# Redesigning a helical minibinder against an enterobacterial DNA repair protein

The target is a DNA repair protein from Enterobacterales, possibly one domain of it.

Target sequence: MAFPSPARDFVAAPLSIDSLCNIYSPTVYLFRATHSSRLEAIKHGAVLVIDRALTPRDGSIIAAALNGEFQIVRYRTIPRVHLEKLDHPEQRLALTDEEIADNGAGICFGVVTHILNETAPLEQ

Starting binder sequence: NPSEANDRQFLIFLVAGLAEMAPGDRDRIQRVYERYKGQDPRIAIRAMKRLEVEFLREAAARR

The two are predicted to dock like this:
């Protein structure tokens, strides 16, 4: 600790992206987004923070194995468990009966908890 | 089995993602992958996470 201050008294440990995103946890994984999403504000090259310990809930953004590909999709439970493409929520991706039996757990790598975009101006 | 196939898919994407985040460490990434790729993919995924933590701590030490 450098010195007493109001900011120090407010925060018992350093406020950092590392601690906010829990990046040292054995269940938390970092990926760079290879595709963007306008509706979810994911820029190409964003860092996705994915936690394998979390169970998806209705509306969760998850990383899933679909058709032999790693995809970032939205998890839904109503009317039944299914997936939606992020920018095309009208396009439902139905799960097989086997996949529904475990609520999609077998195809889910983890829940996206944080999206870290670079928002600095790139073009003028 | 389908669960193992999904886990191998995740392993492949995790390795590629690390190589993008740590391009100067591709040889280390490849050596860990080669060491574990024939094993249970869940073990390999955890080994890749341990390697990611090493990279994060090395980056933090350079601050």
């Amino acid at each position: 600790m450098a010195f007493p201050s109001p900011a120090r008294d407010f925060v018992a440990a350093p406020l950092s992206i590392d601690s906010l995103c829990n990046i040292y946890s054995p269940t938390v994984y970092l990926f760079r987004a290879t595709h963007s999403s306008r509706l979810e504000a994911i820029k190409h090259g964003a860092v996705l923070v994915i936690d394998r310990a979390l169970t998806p809930r209705d509306g969760s953004i998850i990383a899933a194995a679909l058709n032999g590909e790693f995809q970032i999709v939205r998890y839904r439970t109503i009317p039944r468990v299914h997936l939606e493409k992020l920018d095309h929520p009208e396009q439902r991706l139905a799960l097989t009966d086997e996949e529904i039996a475990d609520n999609g757990a077998g195809i889910c790598f983890g829940v996206v908890t944080h999206i870290l975009n670079e928002t600095a101006p790139l073009e003028q | 089995n389908p669960s193992e196939a999904n886990d191998r898919q995740f392993l492949i994407f995790l390795v590629a993602g690390l190589a993008e985040m740590a391009p100067g460490d591709r040889d280390r990434i490849q050596r860990v992958y080669e060491r574990y790729k024939g094993q249970d993919p869940r073990i390999a995924i955890r080994a890749m996470k341990r390697l990611e933590v090493e990279f994060l701590r090395e980056a933090a030490a350079r601050r």

None of these binders has been made or tested; the structures and the effects on binding are all computed predictions.

## F10Y/E20K

The starting design is the first reference. This variant changes two helix 1 residues, Phe10 to tyrosine and Glu20 to lysine, and is expected to be a much weaker binder. In the reference, binder Phe10 packs against target Ala64, Ala65, Phe70, Cys108 and Phe109, while binder Glu20 only grazes target Arg32. The variant has no reliably modelled pose, so its new contacts can't be read. Tyrosine probably brings an unwelcome hydroxyl into a greasy pocket, and Lys20 would put positive charge near Arg32; the pair doesn't show which matters more. The reference stands.

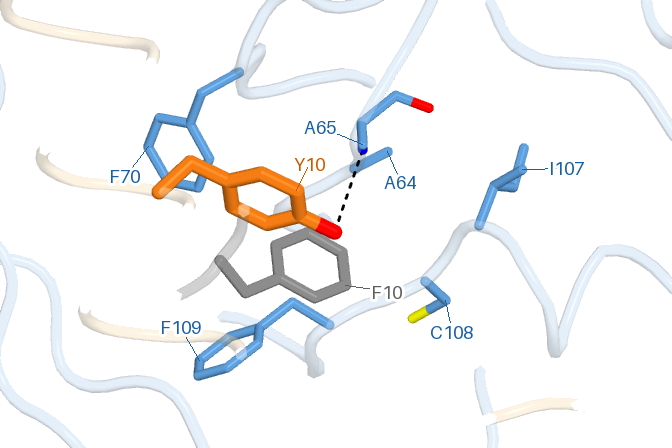
Close-up of F10Y, with the old side chain in gray, the new one in orange and target residues, including Phe70, Cys108 and Phe109, in blue. Throughout, dashed lines are the polar contacts of just the one model drawn; the text counts only contacts that most of the models share.

## F13N/L56Q

Here two nonpolar binder residues become polar amides: Phe13 on helix 1 and Leu56 on helix 3. The predicted effect is strongly negative. Phe13 sits on target Glu69 and Phe70, and Leu56 on target Ile23 and Tyr24. With both replaced, the model cannot place the binder with confidence. Loss of nonpolar contact at two separate patches is a likely reason, though the blame can't be divided. The reference is unchanged.

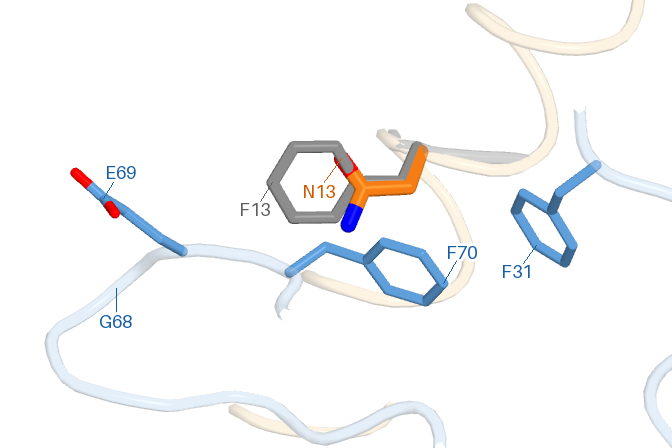
Close-up of F13N, laid onto the earlier design's pose, with target Phe31, Gly68, Glu69 and Phe70.

## K49Y

This single substitution puts tyrosine at binder position 49 on helix 3. The modelled interaction gets much weaker. In the reference, the Lys49 side chain hydrogen-bonds to the backbone of target Ile23 and Val28 and lies against Pro26, Val28 and Tyr29. No dependable pose remains with Tyr49. A plausible reason is that a rigid aromatic ring can't stand in for lysine's long, flexible, charged chain. Lys49 stays in the reference.

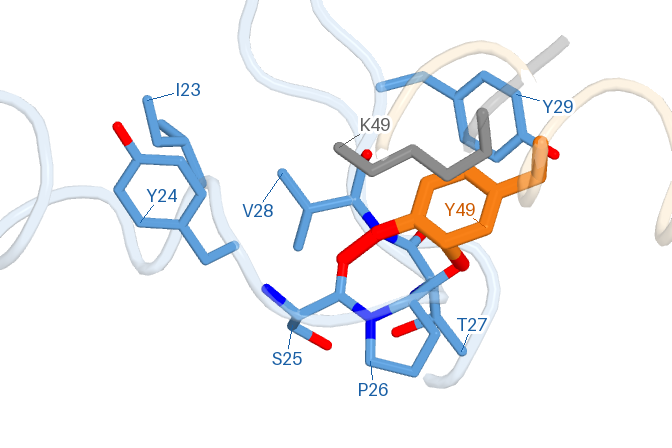
Close-up of K49Y, with target residues Ile23 to Tyr29.

## M21F

Binder Met21, on helix 1, becomes phenylalanine. The predicted effect is positive. Met21 touches only target Leu30, whereas Phe21 reaches Leu30, Phe31, Arg32 and Val47. The larger aromatic side chain probably covers more of this largely nonpolar strand surface. Elsewhere, binder Asp7 gains a salt bridge with target Arg52, while Asn6 and Phe10 each give up an alanine contact. M21F is carried forward into the new reference.

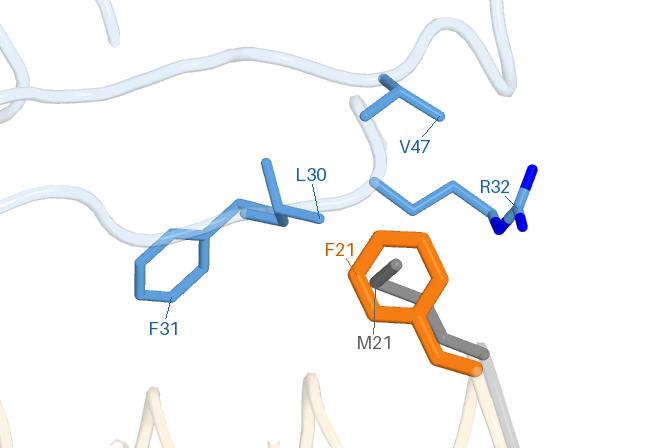
Close-up of M21F, with target Leu30, Phe31, Arg32 and Val47.

## F10M/R63Y

Phe10 is now replaced by methionine, and Arg63, in the binder's C-terminal tail, by tyrosine. The variant is expected to be a weaker binder than the reference. Met10 keeps target Ala65, Ile107, Cys108 and Phe109 but loses Phe70, which suggests that a flexible chain doesn't fully replace the aromatic ring. Arg63 barely meets target Glu123, and Tyr63 makes no lasting contact. The Asp7 salt bridge with target Arg52 also disappears, so position 10 may not be the whole story. Neither substitution is kept.

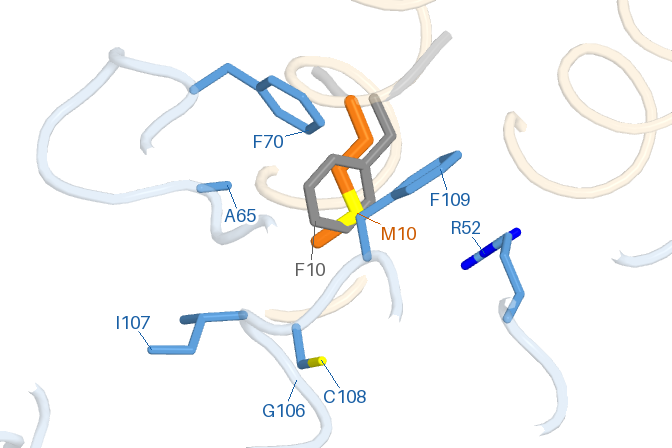
Close-up of F10M, with target Arg52, Ala65, Phe70, Gly106, Ile107, Cys108 and Phe109.

## N6R/A60R

Two arginines are introduced, one at Asn6 on helix 1 and one at Ala60 on helix 3. The modelled interaction gets weaker. The Asn6 side chain hydrogen-bonds to the backbone of target Gly106; Arg6 gives this up for a salt bridge with target Glu99 and contact with Ile107. Arg60 forms a new salt bridge with target Asp18, where Ala60 had no steady contact. The binder's Asp7 loses its salt bridge with target Arg52. New charge pairs evidently don't guarantee a gain, perhaps because they replace contacts that already fit. The reference keeps Asn6 and Ala60.

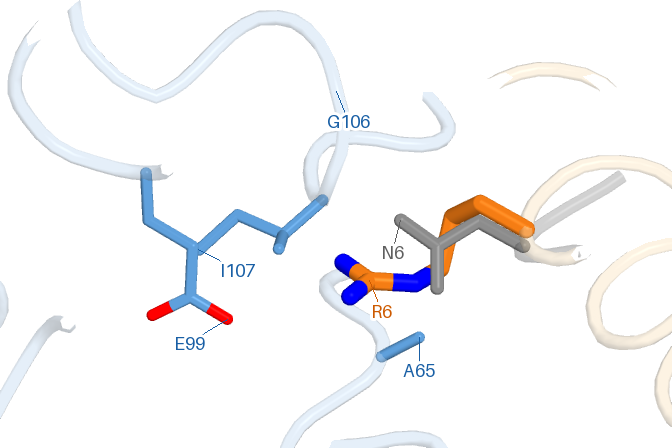
Close-up of N6R, with target Ala65, Glu99, Gly106 and Ile107.

## F13Y/F21L

Both substitutions are on helix 1: Phe13 to tyrosine and Phe21 to leucine. The predicted effect is strongly negative. Tyr13 still packs against target Glu69 and Phe70, but Leu21 keeps only Leu30 and Arg32, losing Phe31 and Val47. The smaller side chain at position 21 may account for part of the drop, while the contacts at position 13 offer no explanation. The reference retains both phenylalanines.

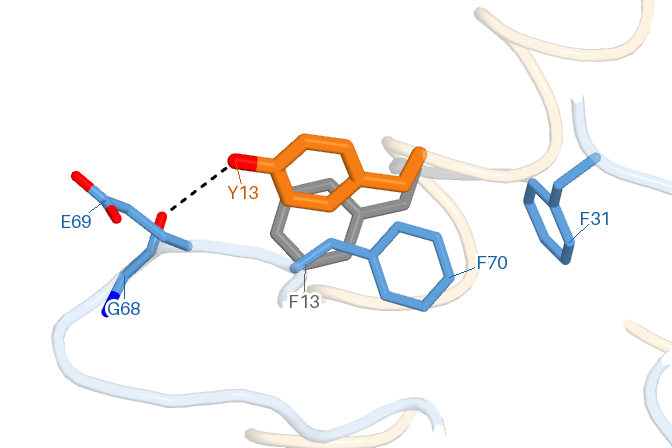
Close-up of F13Y, with target Phe31, Gly68, Glu69 and Phe70.

## F13L/E52R

Phe13 becomes leucine, and Glu52, on helix 3, becomes arginine. This variant is expected to be a much weaker binder. In the reference, Phe13 lies on target Glu69 and Phe70, while Glu52 packs against target Leu30 and its side chain hydrogen-bonds to that residue's backbone. The variant's pose is too uncertain to show what replaces these contacts. Loss of an aromatic ring and reversal of a charge are both reasonable suspects, but they are not separated here. The reference is unchanged.

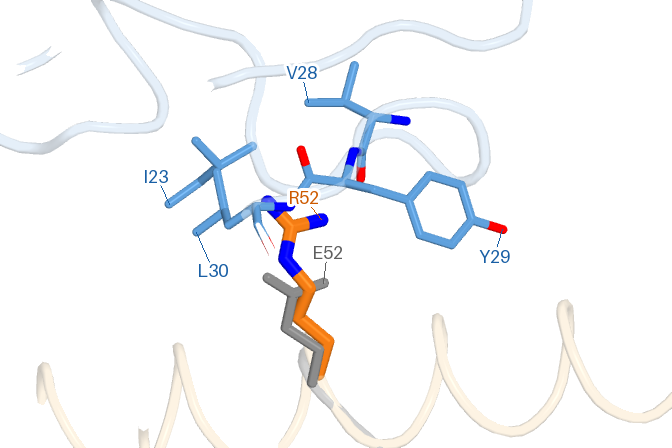
Close-up of E52R, laid onto the earlier design's pose, with target Ile23, Val28, Tyr29 and Leu30.

## F13W/R46K

Phe13 becomes tryptophan, and Arg46, on helix 3, becomes lysine. The modelled interaction gets stronger. Trp13 keeps target Glu69 and Phe70 and adds Ala65 and Gly68, as might be expected of a larger aromatic side chain. Position 46 only brushes target Tyr29 before and after, so the visible change is at position 13, though the pair was not split. The Asp7 salt bridge with target Arg52 is lost, yet the prediction still improves. Both substitutions enter the reference.

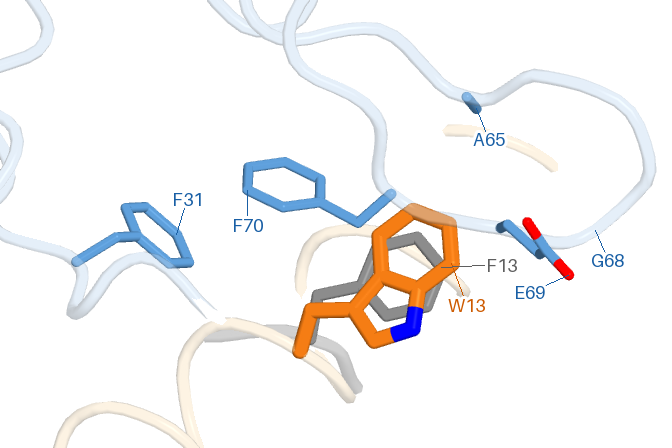
Close-up of F13W, with target Phe31, Ala65, Gly68, Glu69 and Phe70.

## S3N/R63Q

These substitutions lie near the binder's two ends: Ser3 to asparagine and Arg63 to glutamine. The predicted effect is positive. Ser3 scarcely meets target Gly106, while the longer Asn3 packs against it. Neither Arg63 nor Gln63 holds a steady target contact. The contact change therefore points to position 3, without proving that it deserves all the credit. Both substitutions are carried forward.

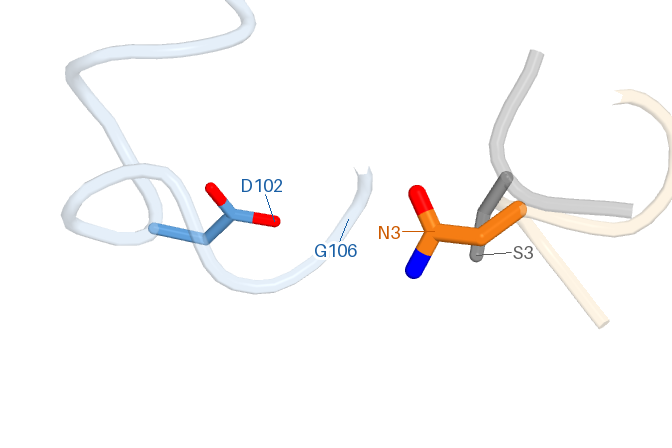
Close-up of S3N, with target Asp102 and Gly106.

## F10A/A60L

Phe10 is cut back to alanine, and Ala60 is enlarged to leucine. The variant is expected to bind much more weakly than the reference. Phe10 packs against target Ala65, Phe70, Ile107, Cys108 and Phe109, whereas Ala60 hardly reaches target Tyr24. The model finds no trustworthy pose for the variant. Removing most of a large nonpolar side chain is a likely cause, although A60L could contribute. The reference keeps Phe10 and Ala60.

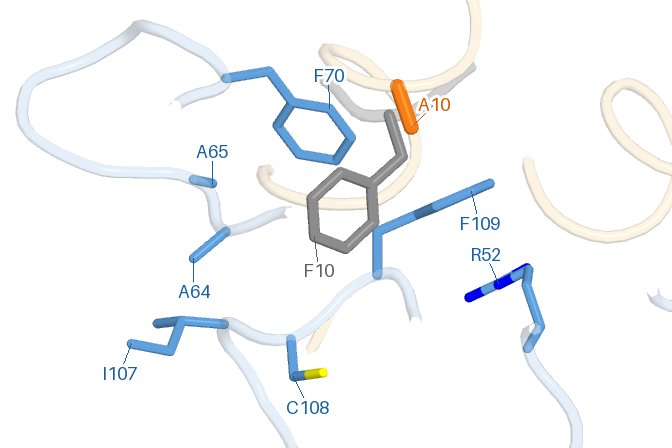
Close-up of F10A, with target Arg52, Ala64, Ala65, Phe70, Ile107, Cys108 and Phe109.

## K49M

Binder Lys49 is changed again, this time alone to methionine. The predicted effect is strongly negative. Methionine is also long and flexible, but it has no charged amine with which to replace the side-chain hydrogen bonds to the backbone of target Ile23 and Val28. That loss probably matters, though the variant's own pose is unreliable. Lys49 remains in the reference.

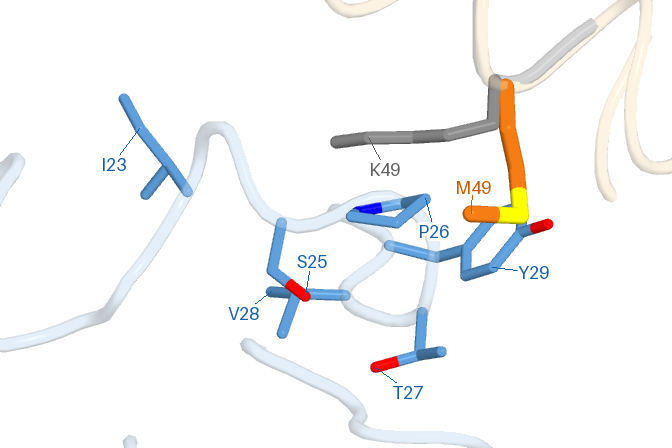
Close-up of K49M, laid onto the earlier design's pose, with target Ile23, Ser25, Pro26, Thr27, Val28 and Tyr29.

## W13A/L56V

Trp13 becomes alanine and Leu56 becomes valine. The modelled interaction gets weaker. Ala13 retains only target Phe70, losing Ala65, Gly68 and Glu69, and Val56 makes only light contact with Ile23, Tyr24 and Leu30. Binder Phe10 also loses Ala65 and Phe70. Asn6 and Asp7 gain polar contacts around target Arg52 and Cys108, but these don't rescue the prediction. Less nonpolar contact is the likely reason, shared between the two positions in unknown proportion. The reference is unchanged.

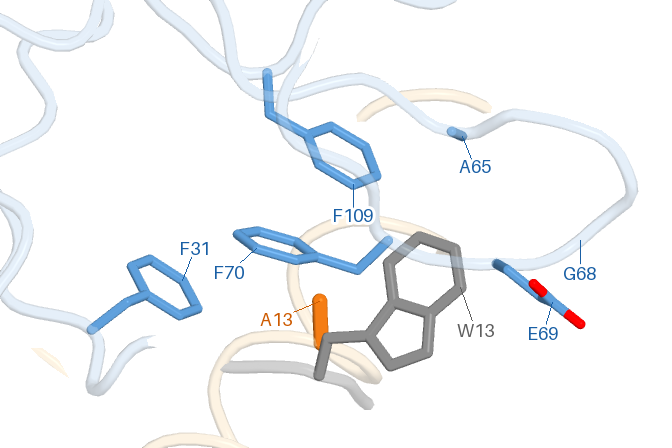
Close-up of W13A, with target Phe31, Ala65, Gly68, Glu69, Phe70 and Phe109.

## L56V

Leu56 to valine is now the only substitution. The variant is expected to be a weaker binder. Val56 still packs against target Ile23 and Tyr24, and binder Glu52 even gains a hydrogen bond to the backbone of Leu30. The listed contacts don't explain the loss; valine's smaller size may simply fill this patch less well. Leu56 is retained.

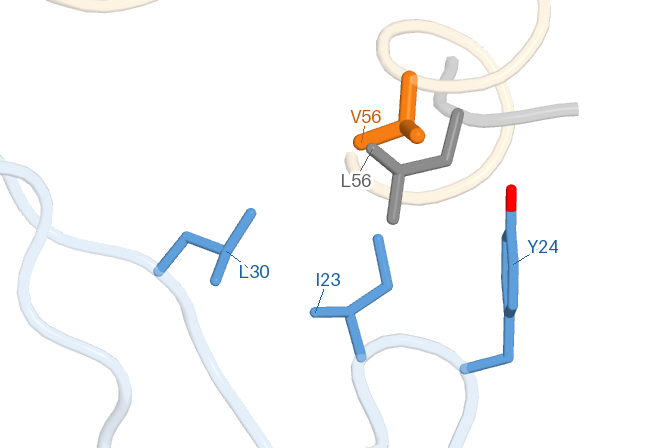
Close-up of L56V, with target Ile23, Tyr24 and Leu30.

## D7N/E52S

Asp7 becomes asparagine and Glu52 becomes serine. The predicted effect is strongly negative. Asp7 only grazes target Arg52 in this reference, and Asn7 has no steady contact. Glu52 packs against target Leu30, but the shorter Ser52 doesn't reach the target. Lys49 gains a hydrogen bond to the backbone of Ser25, without making up the difference. Lost reach at position 52 is a plausible contributor, alongside the lost negative charge at position 7. Neither substitution is kept.

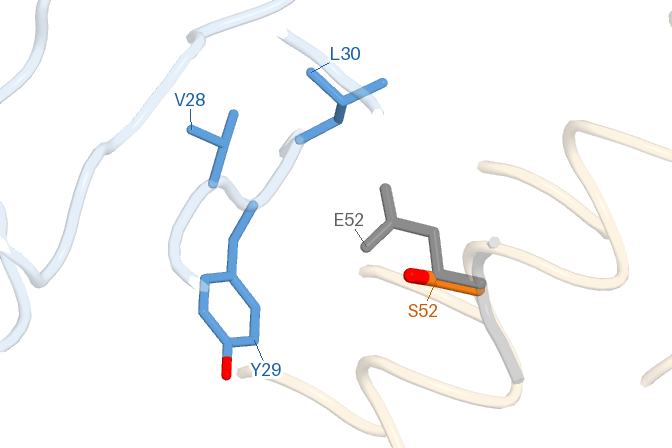
Close-up of E52S, with target Val28, Tyr29 and Leu30.

## G17A/E52H

Gly17, on helix 1, becomes alanine, and Glu52 becomes histidine. The modelled interaction gets stronger. Ala17 packs against target Phe31, which Gly17 didn't touch, and His52 preserves the contact with Leu30. Binder Arg57 loses its contact with target Tyr24. The added methyl group at position 17 may help, but the two substitutions were not tested apart. Both are carried forward.

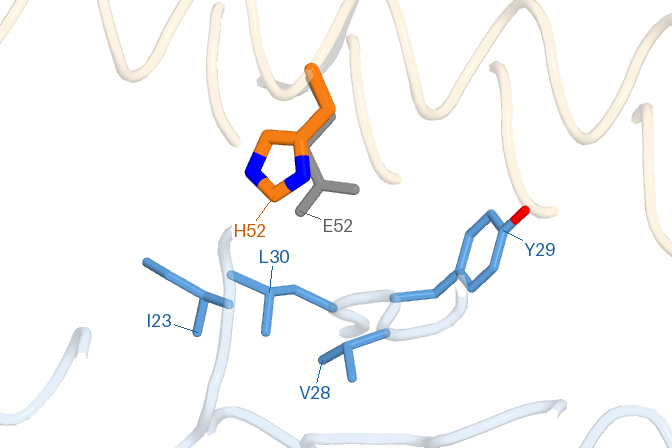
Close-up of E52H, with target Ile23, Val28, Tyr29 and Leu30.

## The final design

This last variant is the overall best, and is predicted to bind much more strongly than the starting design. It carries S3N, F13W, G17A, M21F, R46K, E52H and R63Q.

Final binder sequence: NPNEANDRQFLIWLVAALAEFAPGDRDRIQRVYERYKGQDPRIAIKAMKRLHVEFLREAAARQ

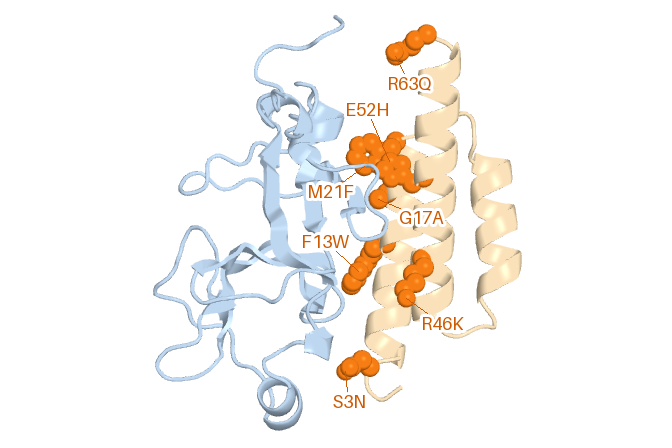
The whole final complex, with the target in pale blue, the binder in pale orange and the side chains that differ from the start as orange spheres.

## What this target wants from a binder

The predictions favor a broad nonpolar face on helix 1. Position 10 calls for phenylalanine against target Ala65, Phe70, Ile107, Cys108 and Phe109; tyrosine, methionine and alanine all came out weaker, each alongside another change. Position 13 favors a large aromatic, with tryptophan the best seen, although every substitution there was also paired. At position 21, phenylalanine beats methionine on its own, and leucine fared poorly in a pair.

On helix 3, Lys49 has the clearest case for being left alone: tyrosine and methionine, each tested singly, were both much weaker. It combines side-chain hydrogen bonds to the target's backbone with packing. Leucine suits position 56 better than valine, and glutamine also did badly there in a pair. Position 52 seems to need a side chain that reaches target Leu30. Histidine does so in the best design, while serine loses the contact and arginine appeared only in a much weaker pair.

Near the edge, Asn6 offers a side-chain hydrogen bond to the backbone of Gly106, and swapping it for arginine brought no benefit in its pair. Glu20 forms a salt bridge with target Arg32 in the final model, so positive charge there looks unwise. The predictions advise against trading established packing for new surface charges, or shrinking the side chains that fill the nonpolar patches.